A glutamate sits on a helix of our target, a helix-turn-helix domain protein from Treponema, with an isoleucine one turn along and an arginine and a phenylalanine in a nearby loop. This is the surface our nanobody faces.

The target sequence, possibly one domain of the protein: MAEVKENLFAGRVKKLMKENRFSQKELCEICGITEASFSRYMTQGSLPRTNVLANLANALHTTSDYLMGLETHYSYDQLEILLASSKDNLSLNQKKKLVDILMDEYKTAQSQ

The starting nanobody: EVQLVESGGGLVQAGGSLRLSCVASGITDGLNNMAWYRQPPGNERDWVATILGERLAYADSVKGRFTVSRDNAKNTLYLQMNSLEPEDTATYYCWDRSRDIWGQGTLVTVSS

Modelled complex:
């Protein structure tokens, strides 16, 4: 089997750093890791330990599963529970953004 | 629109203290993802400190001397700078990372 050269962790972290506007130094300090360790994760394909992975996911506004390259599937029931438990902590603008996202997907599905 | 205005800079002798303020206008959901940067004369802008939710992080050069904090009721981010050294001389900027908005800067000069 040919070795997979794609490092999904590194690619996803690089993308999220750009989207969240983190430099490497800053992200490492907020996550409690050295730049040397971070560089190793980004170049050598090994994943960080669970606590580091969770810290990175939190800082980058994502999940550990996503960073590990695992496909994340949420059933309707799971999403409903997460939304219900979180809704009182959302601003009106955040709620509007979520509604807009869903409406755009609905309109796309209707045209297919 | 969101605007950031820094204040509190000035001339101070080595060993002294200053407190910088960054007043944000147009923010209604709190100062949850903010940073302080500084630009020494003739040099590039360097990271100083970050506040992300409840997490605080500092550049090695300022750890133990600088403290970042916020007052969400006043929409104000603070940087308390103690034990100032001539190397701390710079224009200090606050940054709203989420919105990619910078303040105009406030000049801090530390004389020996």
């Amino acid at each position: 089997m040919a070795e997979v050269k794609e490092n999904l962790f590194a690619g996803r972290v690089k993308k999220l750093m750009k989207e969240n506007r983190f430099s490497q130094k800053e992200l490492c300090e907020i996550c409690g890791i050295t730049e040397a360790s971070f560089s190793r994760y980004m170049t050598q394909g090994s994943l960080p330990r669970t606590n580091v992975l969770a810290n990175l996911a939190n800082a980058l506004h994502t999940t550990s599963d996503y960073l590990m390259g695992l496909e994340t599937h949420y059933s309707y029931d799971q999403l409903e529970i997460l939304l219900a438990s979180s809704k009182d902590n959302l601003s009106l603008n955040q709620k509007k953004k979520l509604v807009d996202i869903l409406m755009d997907e609905y309109k796309t599905a209707q045209s297919q | 629109e969101v605007q950031l205005v820094e204040s509190g800079g000035g001339l101070v002798q080595a060993g002294g203290s200053l407190r910088l303020s960054c007043v944000a206008s147009g923010i209604t959901d709190g100062l949850n993802n903010m940073a302080w940067y500084r630009q020494p004369p003739g040099n590039e802008r360097d990271w100083v400190a970050t506040i992300l939710g409840e997490r605080l992080a500092y550049a090695d050069s300022v750890k133990g001397r600088f403290t970042v904090s916020r007052d969400n009721a006043k929409n104000t981010l603070y940087l308390q700078m103690n034990s100032l050294e001539p190397e701390d001389t710079a224009t200090y900027y606050c940054w709203d990372r989420s919105r990619d908005i910078w303040g105009q800067g406030t000049l801090v000069t530390v004389s020996s």

Every structure here is modelled, and every effect on binding is computed from those models rather than measured. Numbering runs sequentially along each chain, with no antibody scheme.

At the start, binder Y37, T50 and R97 meet target E26. CDR2 lies against target I30, and CDR3 against target R21. Each trial edits the reference, meaning the best nanobody so far.

Problem: What does L52V/Y58L/D100G do?

Solution: It brings a large predicted loss. Binder L52 rests on target I30 and A59, and binder D100 forms a salt bridge with target R21. Trimming them may weaken both contacts, but the variant cannot be placed reliably.

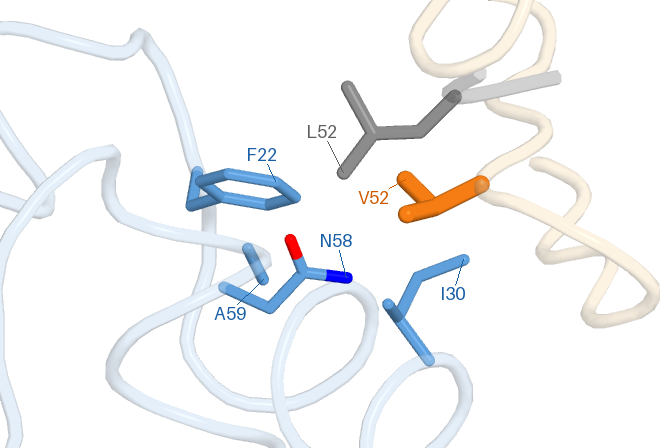
L52V near target I30 and A59, with the old side chain gray, the new one orange and target residues blue. The close-ups each come from a single predicted structure, whose polar contacts are dashed; the discussion ignores those that don't recur across predictions.

Problem: How does L56A/Y58H/R97Y fare?

Solution: It is a far poorer predicted binder, with no dependable pose. Binder L56 and Y58 only graze the target, so suspicion falls on R97Y: tyrosine cannot replace arginine's salt bridge to target E26.

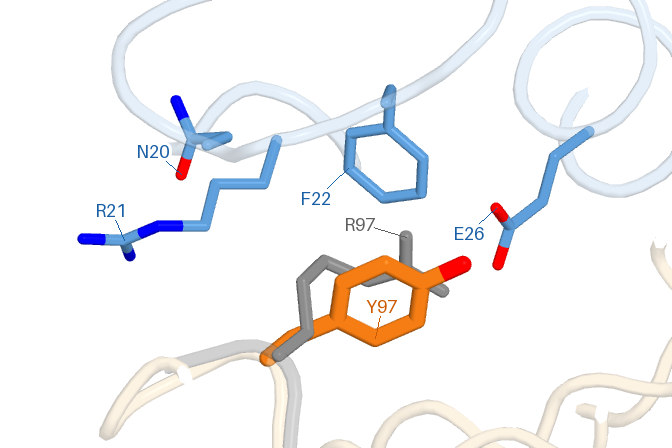
R97Y laid onto the earlier pose, beside target N20, R21, F22 and E26.

Problem: What about A35K/S98R?

Solution: The pair is predicted to be helpful and enters the reference. Where alanine hardly reaches, binder K35 forms a salt bridge with target E26, leans on target F22 and hydrogen bonds to the target backbone at N20 and R21. Lysine's long stem and positive tip seem suited to this mixed surface. The pose shifts, and the backbone hydrogen bond from binder position 98 moves from target R21 to Q94. Either edit could contribute.

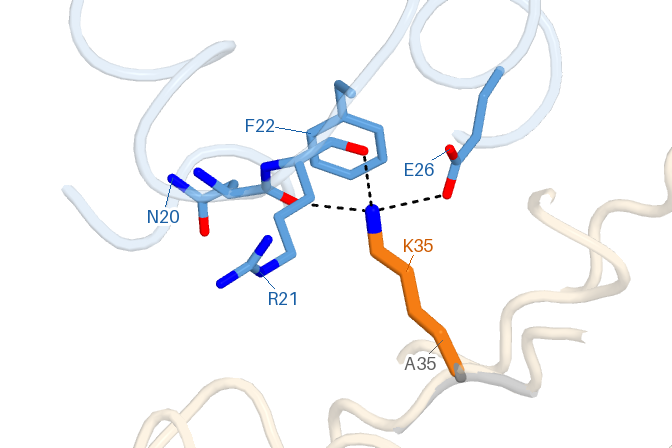
A35K with target N20, R21, F22 and E26, the old binder laid onto the new pose.

Problem: What follows from K35T/R99N?

Solution: A predicted loss follows. Short, neutral binder T35 scarcely reaches target E26, and binder N99 gives up arginine's hydrogen bonds to target N89 and S91. The pose shifts again, and the two effects cannot be separated.

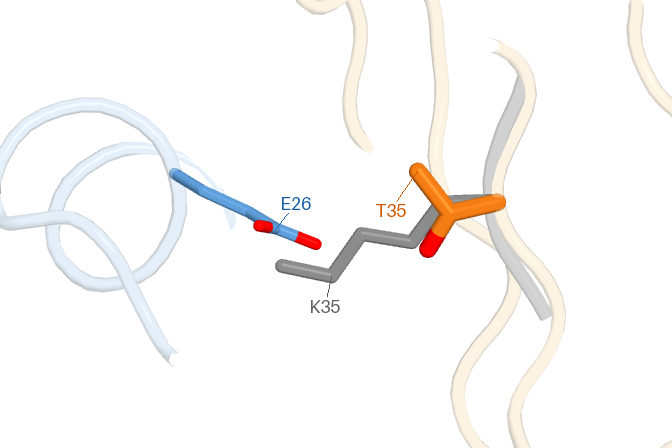
K35T with target E26, the old binder laid onto the new pose.

Problem: How does D29H/Y58H/R97H compare?

Solution: It is predicted to be harmful. Binder H29 gains a hydrogen bond to target N89, while binder H97 lies against target F22 and H61 but loses the bond to target N20. That loss may outweigh the addition.

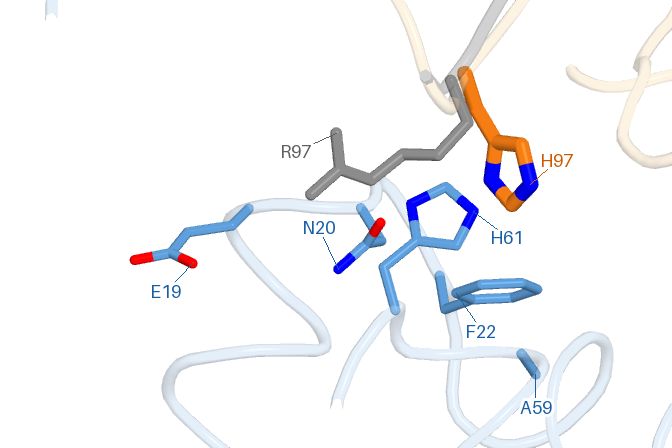
R97H among target N20, F22, A59 and H61.

Problem: What does N33D do?

Solution: This single edit gives a predicted gain and is carried forward. Asparagine only brushes target H61, whereas the similarly sized aspartate hydrogen bonds to it, plausibly because a carboxylate is a stronger acceptor. Binder R97 also gains bonds to target H61 and the target A59 backbone, although binder D100 loses its salt bridge.

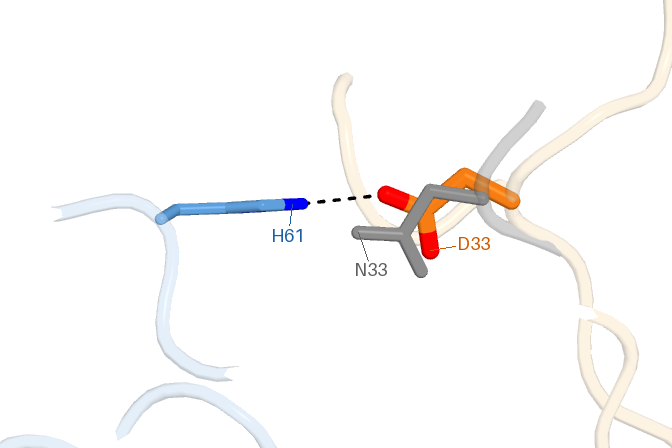
N33D beside target H61.

Problem: Where does D33Q/R99S/I101V lead?

Solution: It leads to a large predicted loss. Binder Q33 drops the bond to target H61, binder S99 drops those to target N89, and binder V101 loses isoleucine's packing against target S91. Several contacts probably weaken together.

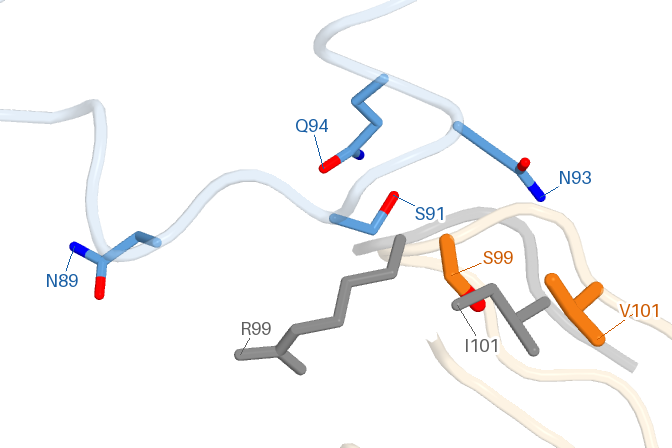
R99S/I101V near target N89, S91, N93 and Q94.

Problem: What about R55Y/L56R/Y58E?

Solution: It is predicted to be very harmful. In the reference, binder R55 lies against target I30, and the backbone of binder Y58 bonds to target E29. The variant has no trustworthy pose, so contacts cannot identify the cause.

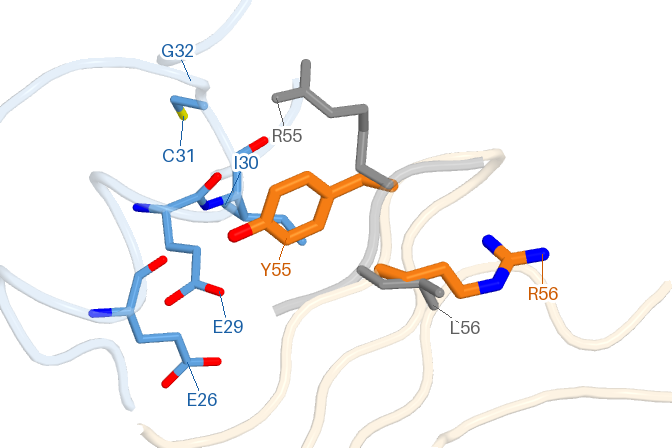
R55Y/L56R laid onto the earlier pose, near target E26, E29 and I30.

Problem: How does T50G/L56D fare?

Solution: It is a much poorer predicted binder, and its placement is uncertain. Glycine lacks the hydroxyl and methyl with which binder T50 meets target E26 and I30. Binder D56 may also be repelled by target E29.

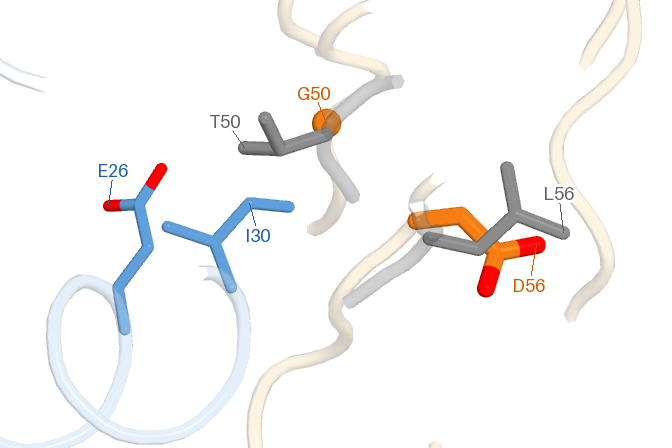
T50G/L56D with target E26 and I30.

Problem: What comes of D29T/Y58E/I101H?

Solution: The set is predicted to be harmless, with no clear gain, so the reference stays. Binder T29 remains marginal, and binder H101 loses contact with target S91. Binder E58 keeps the bond to target E29, which uses the binder's backbone. This hints that R55Y or L56R drives the earlier loss involving Y58E.

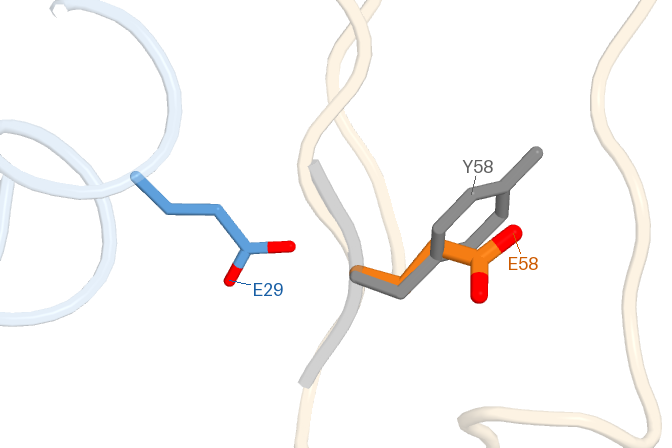
Y58E beside target E29.

Problem: How does T28L/D33E/R97K compare?

Solution: It is a poorer predicted binder. Binder E33 and K97 keep their predecessors' charges, yet both lose hydrogen bonds to target H61, suggesting that reach and shape matter here. A backbone bond from binder L28 to target N89 apparently does not compensate.

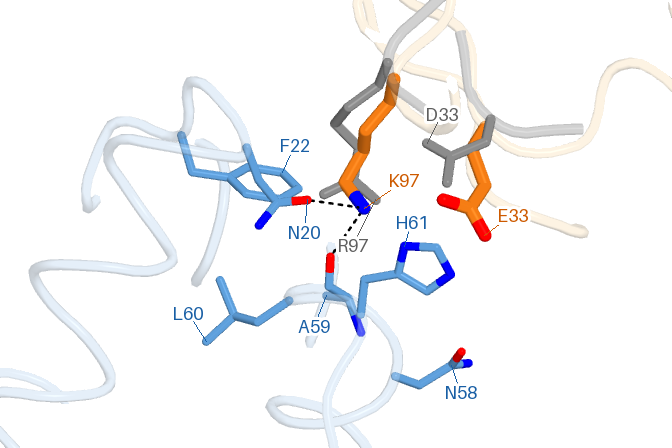
D33E/R97K near target N20, F22, A59 and H61.

Problem: Where does D29E/R55K/R97Q lead?

Solution: It yields a predicted gain and a new reference. The longer binder E29 reaches target N89 with a hydrogen bond, and binder K55 adds one to target N55. Binder Q97 loses arginine's bond to target H61 but keeps its packing and its bonds to target N20 and the target A59 backbone. No one edit can claim the credit.

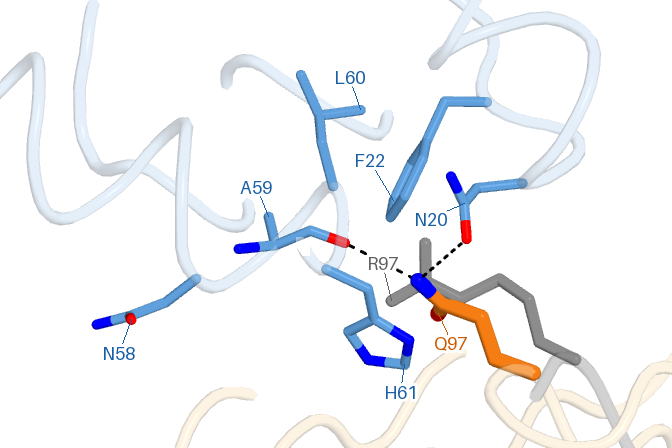
R97Q among target N20, F22, A59 and H61.

Problem: What does T50I/R99Y do?

Solution: The predicted loss is large. Binder I50 touches target E26 but has no hydroxyl to bond with it. Binder Y99 settles against target N93 and Q94, while CDR1 loses its bonds to target N89. Either change could be costly.

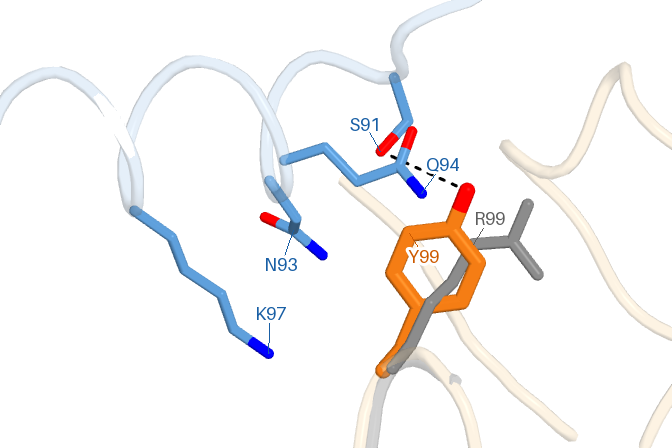
R99Y with target S91, N93, Q94 and K97, the old binder laid onto the new pose.

Problem: What follows from A57L/D100E?

Solution: The pair is predicted to be strongly harmful. Binder L57 extends to target E26, possibly crowding the helix, and binder K63 loses its salt bridge to target E29. Binder E100 trades a backbone bond to target N93 for a salt bridge to target K97, but sits near the like charge of target E19.

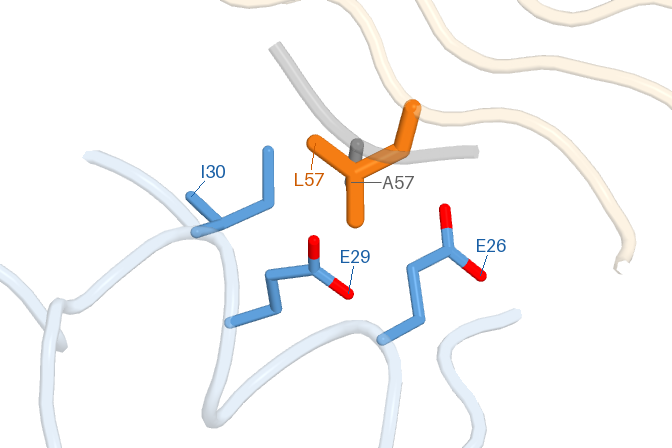
A57L against target E26, E29 and I30.

Problem: What about Q97P?

Solution: It produces a predicted loss. Proline keeps only the packing against target H61, giving up target N20, F22 and A59. Its compact ring has no hydrogen bond donor, which likely explains the cost.

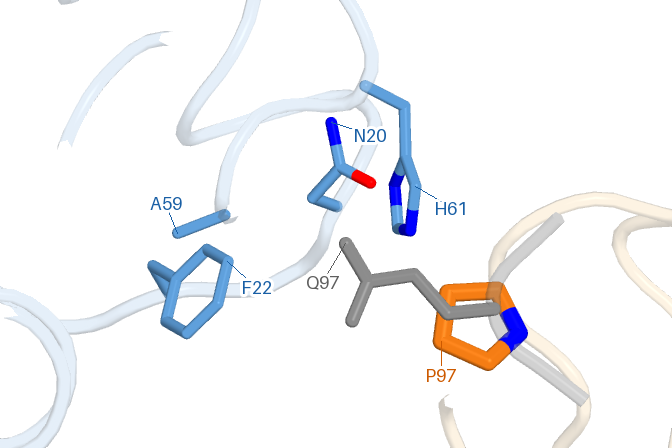
Q97P among target N20, F22, A59 and H61.

Problem: How does D33T/L52Y/Q97L fare?

Solution: It is a far poorer predicted binder, without a reliable pose. The edits remove the carboxylate facing target H61 and the amide facing target N20, and put a bulky ring where leucine meets target I30 and A59. Any could be responsible.

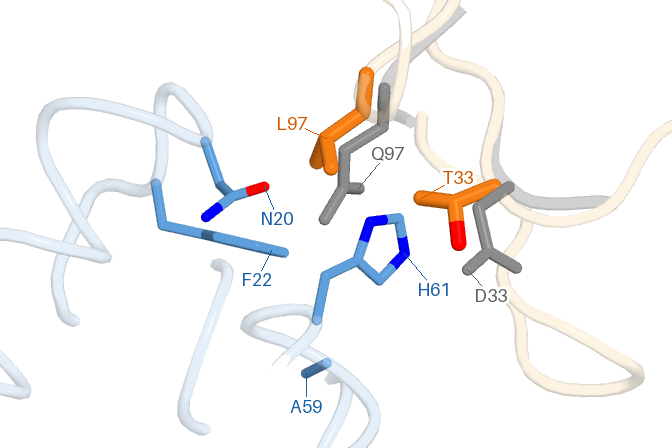
D33T/Q97L laid onto the earlier pose, near target N20, F22, A59 and H61.

Problem: What comes of E29D/K55Q/Q97R?

Solution: It is predicted to be harmful. Binder R97 regains its bond to target H61, but binder D29 loses touch with target N89, and binder Q55 lacks the bond to target N55. Those losses may outweigh the recovery.

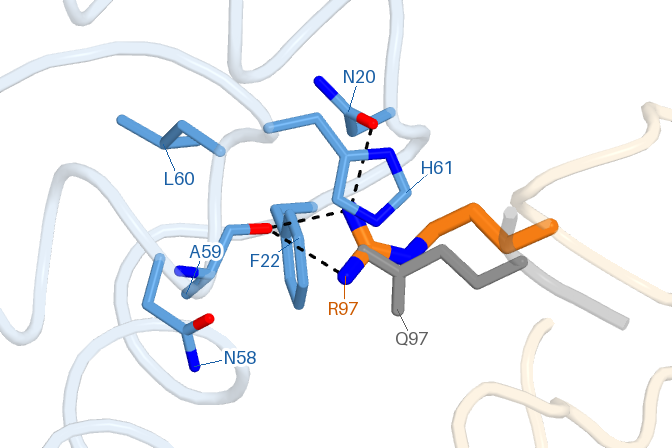
Q97R among target N20, F22, A59 and H61.

The best design overall carries D29E/N33D/A35K/R55K/R97Q/S98R. It is a far better predicted binder than the start, and its interface is modelled with moderate confidence.

Its sequence: EVQLVESGGGLVQAGGSLRLSCVASGITEGLNDMKWYRQPPGNERDWVATILGEKLAYADSVKGRFTVSRDNAKNTLYLQMNSLEPEDTATYYCWDQRRDIWGQGTLVTVSS

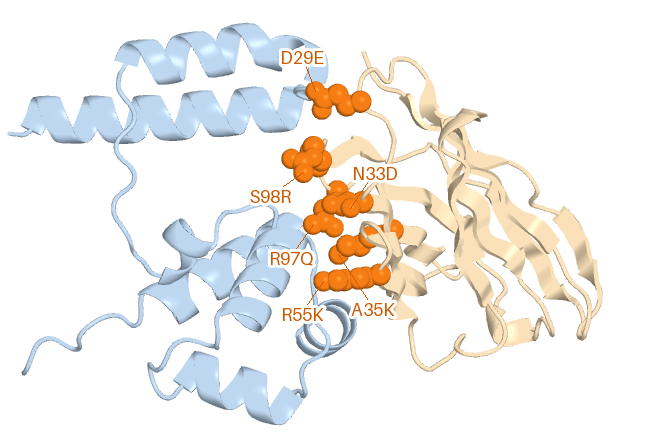
The final complex, with the target pale blue, the binder pale orange and side chains that differ from the start as orange spheres.

The predictions favor a binder that surrounds target E26 with polar partners: lysine at 35, a threonine hydroxyl at 50 and the framework's W47. They favor aspartate at binder 33 for target H61, the only gain traced to a single edit, and a side chain at binder 97 that both packs and hydrogen bonds, such as glutamine, among target N20, F22 and A59. Binder L52, K55 and a small A57 cover target I30, while glutamate at binder 29 reaches target N89 and the CDR3 backbone at 98 to 100 meets target S91, N93 and Q94.

The predictions disfavor proline at binder 97. With less certainty, since these edits come in groups, they also argue against aromatic rings or leucine there, shortening binder K35, replacing binder D33 or R99, removing the hydroxyl at 50 and adding bulk at 52 or 57.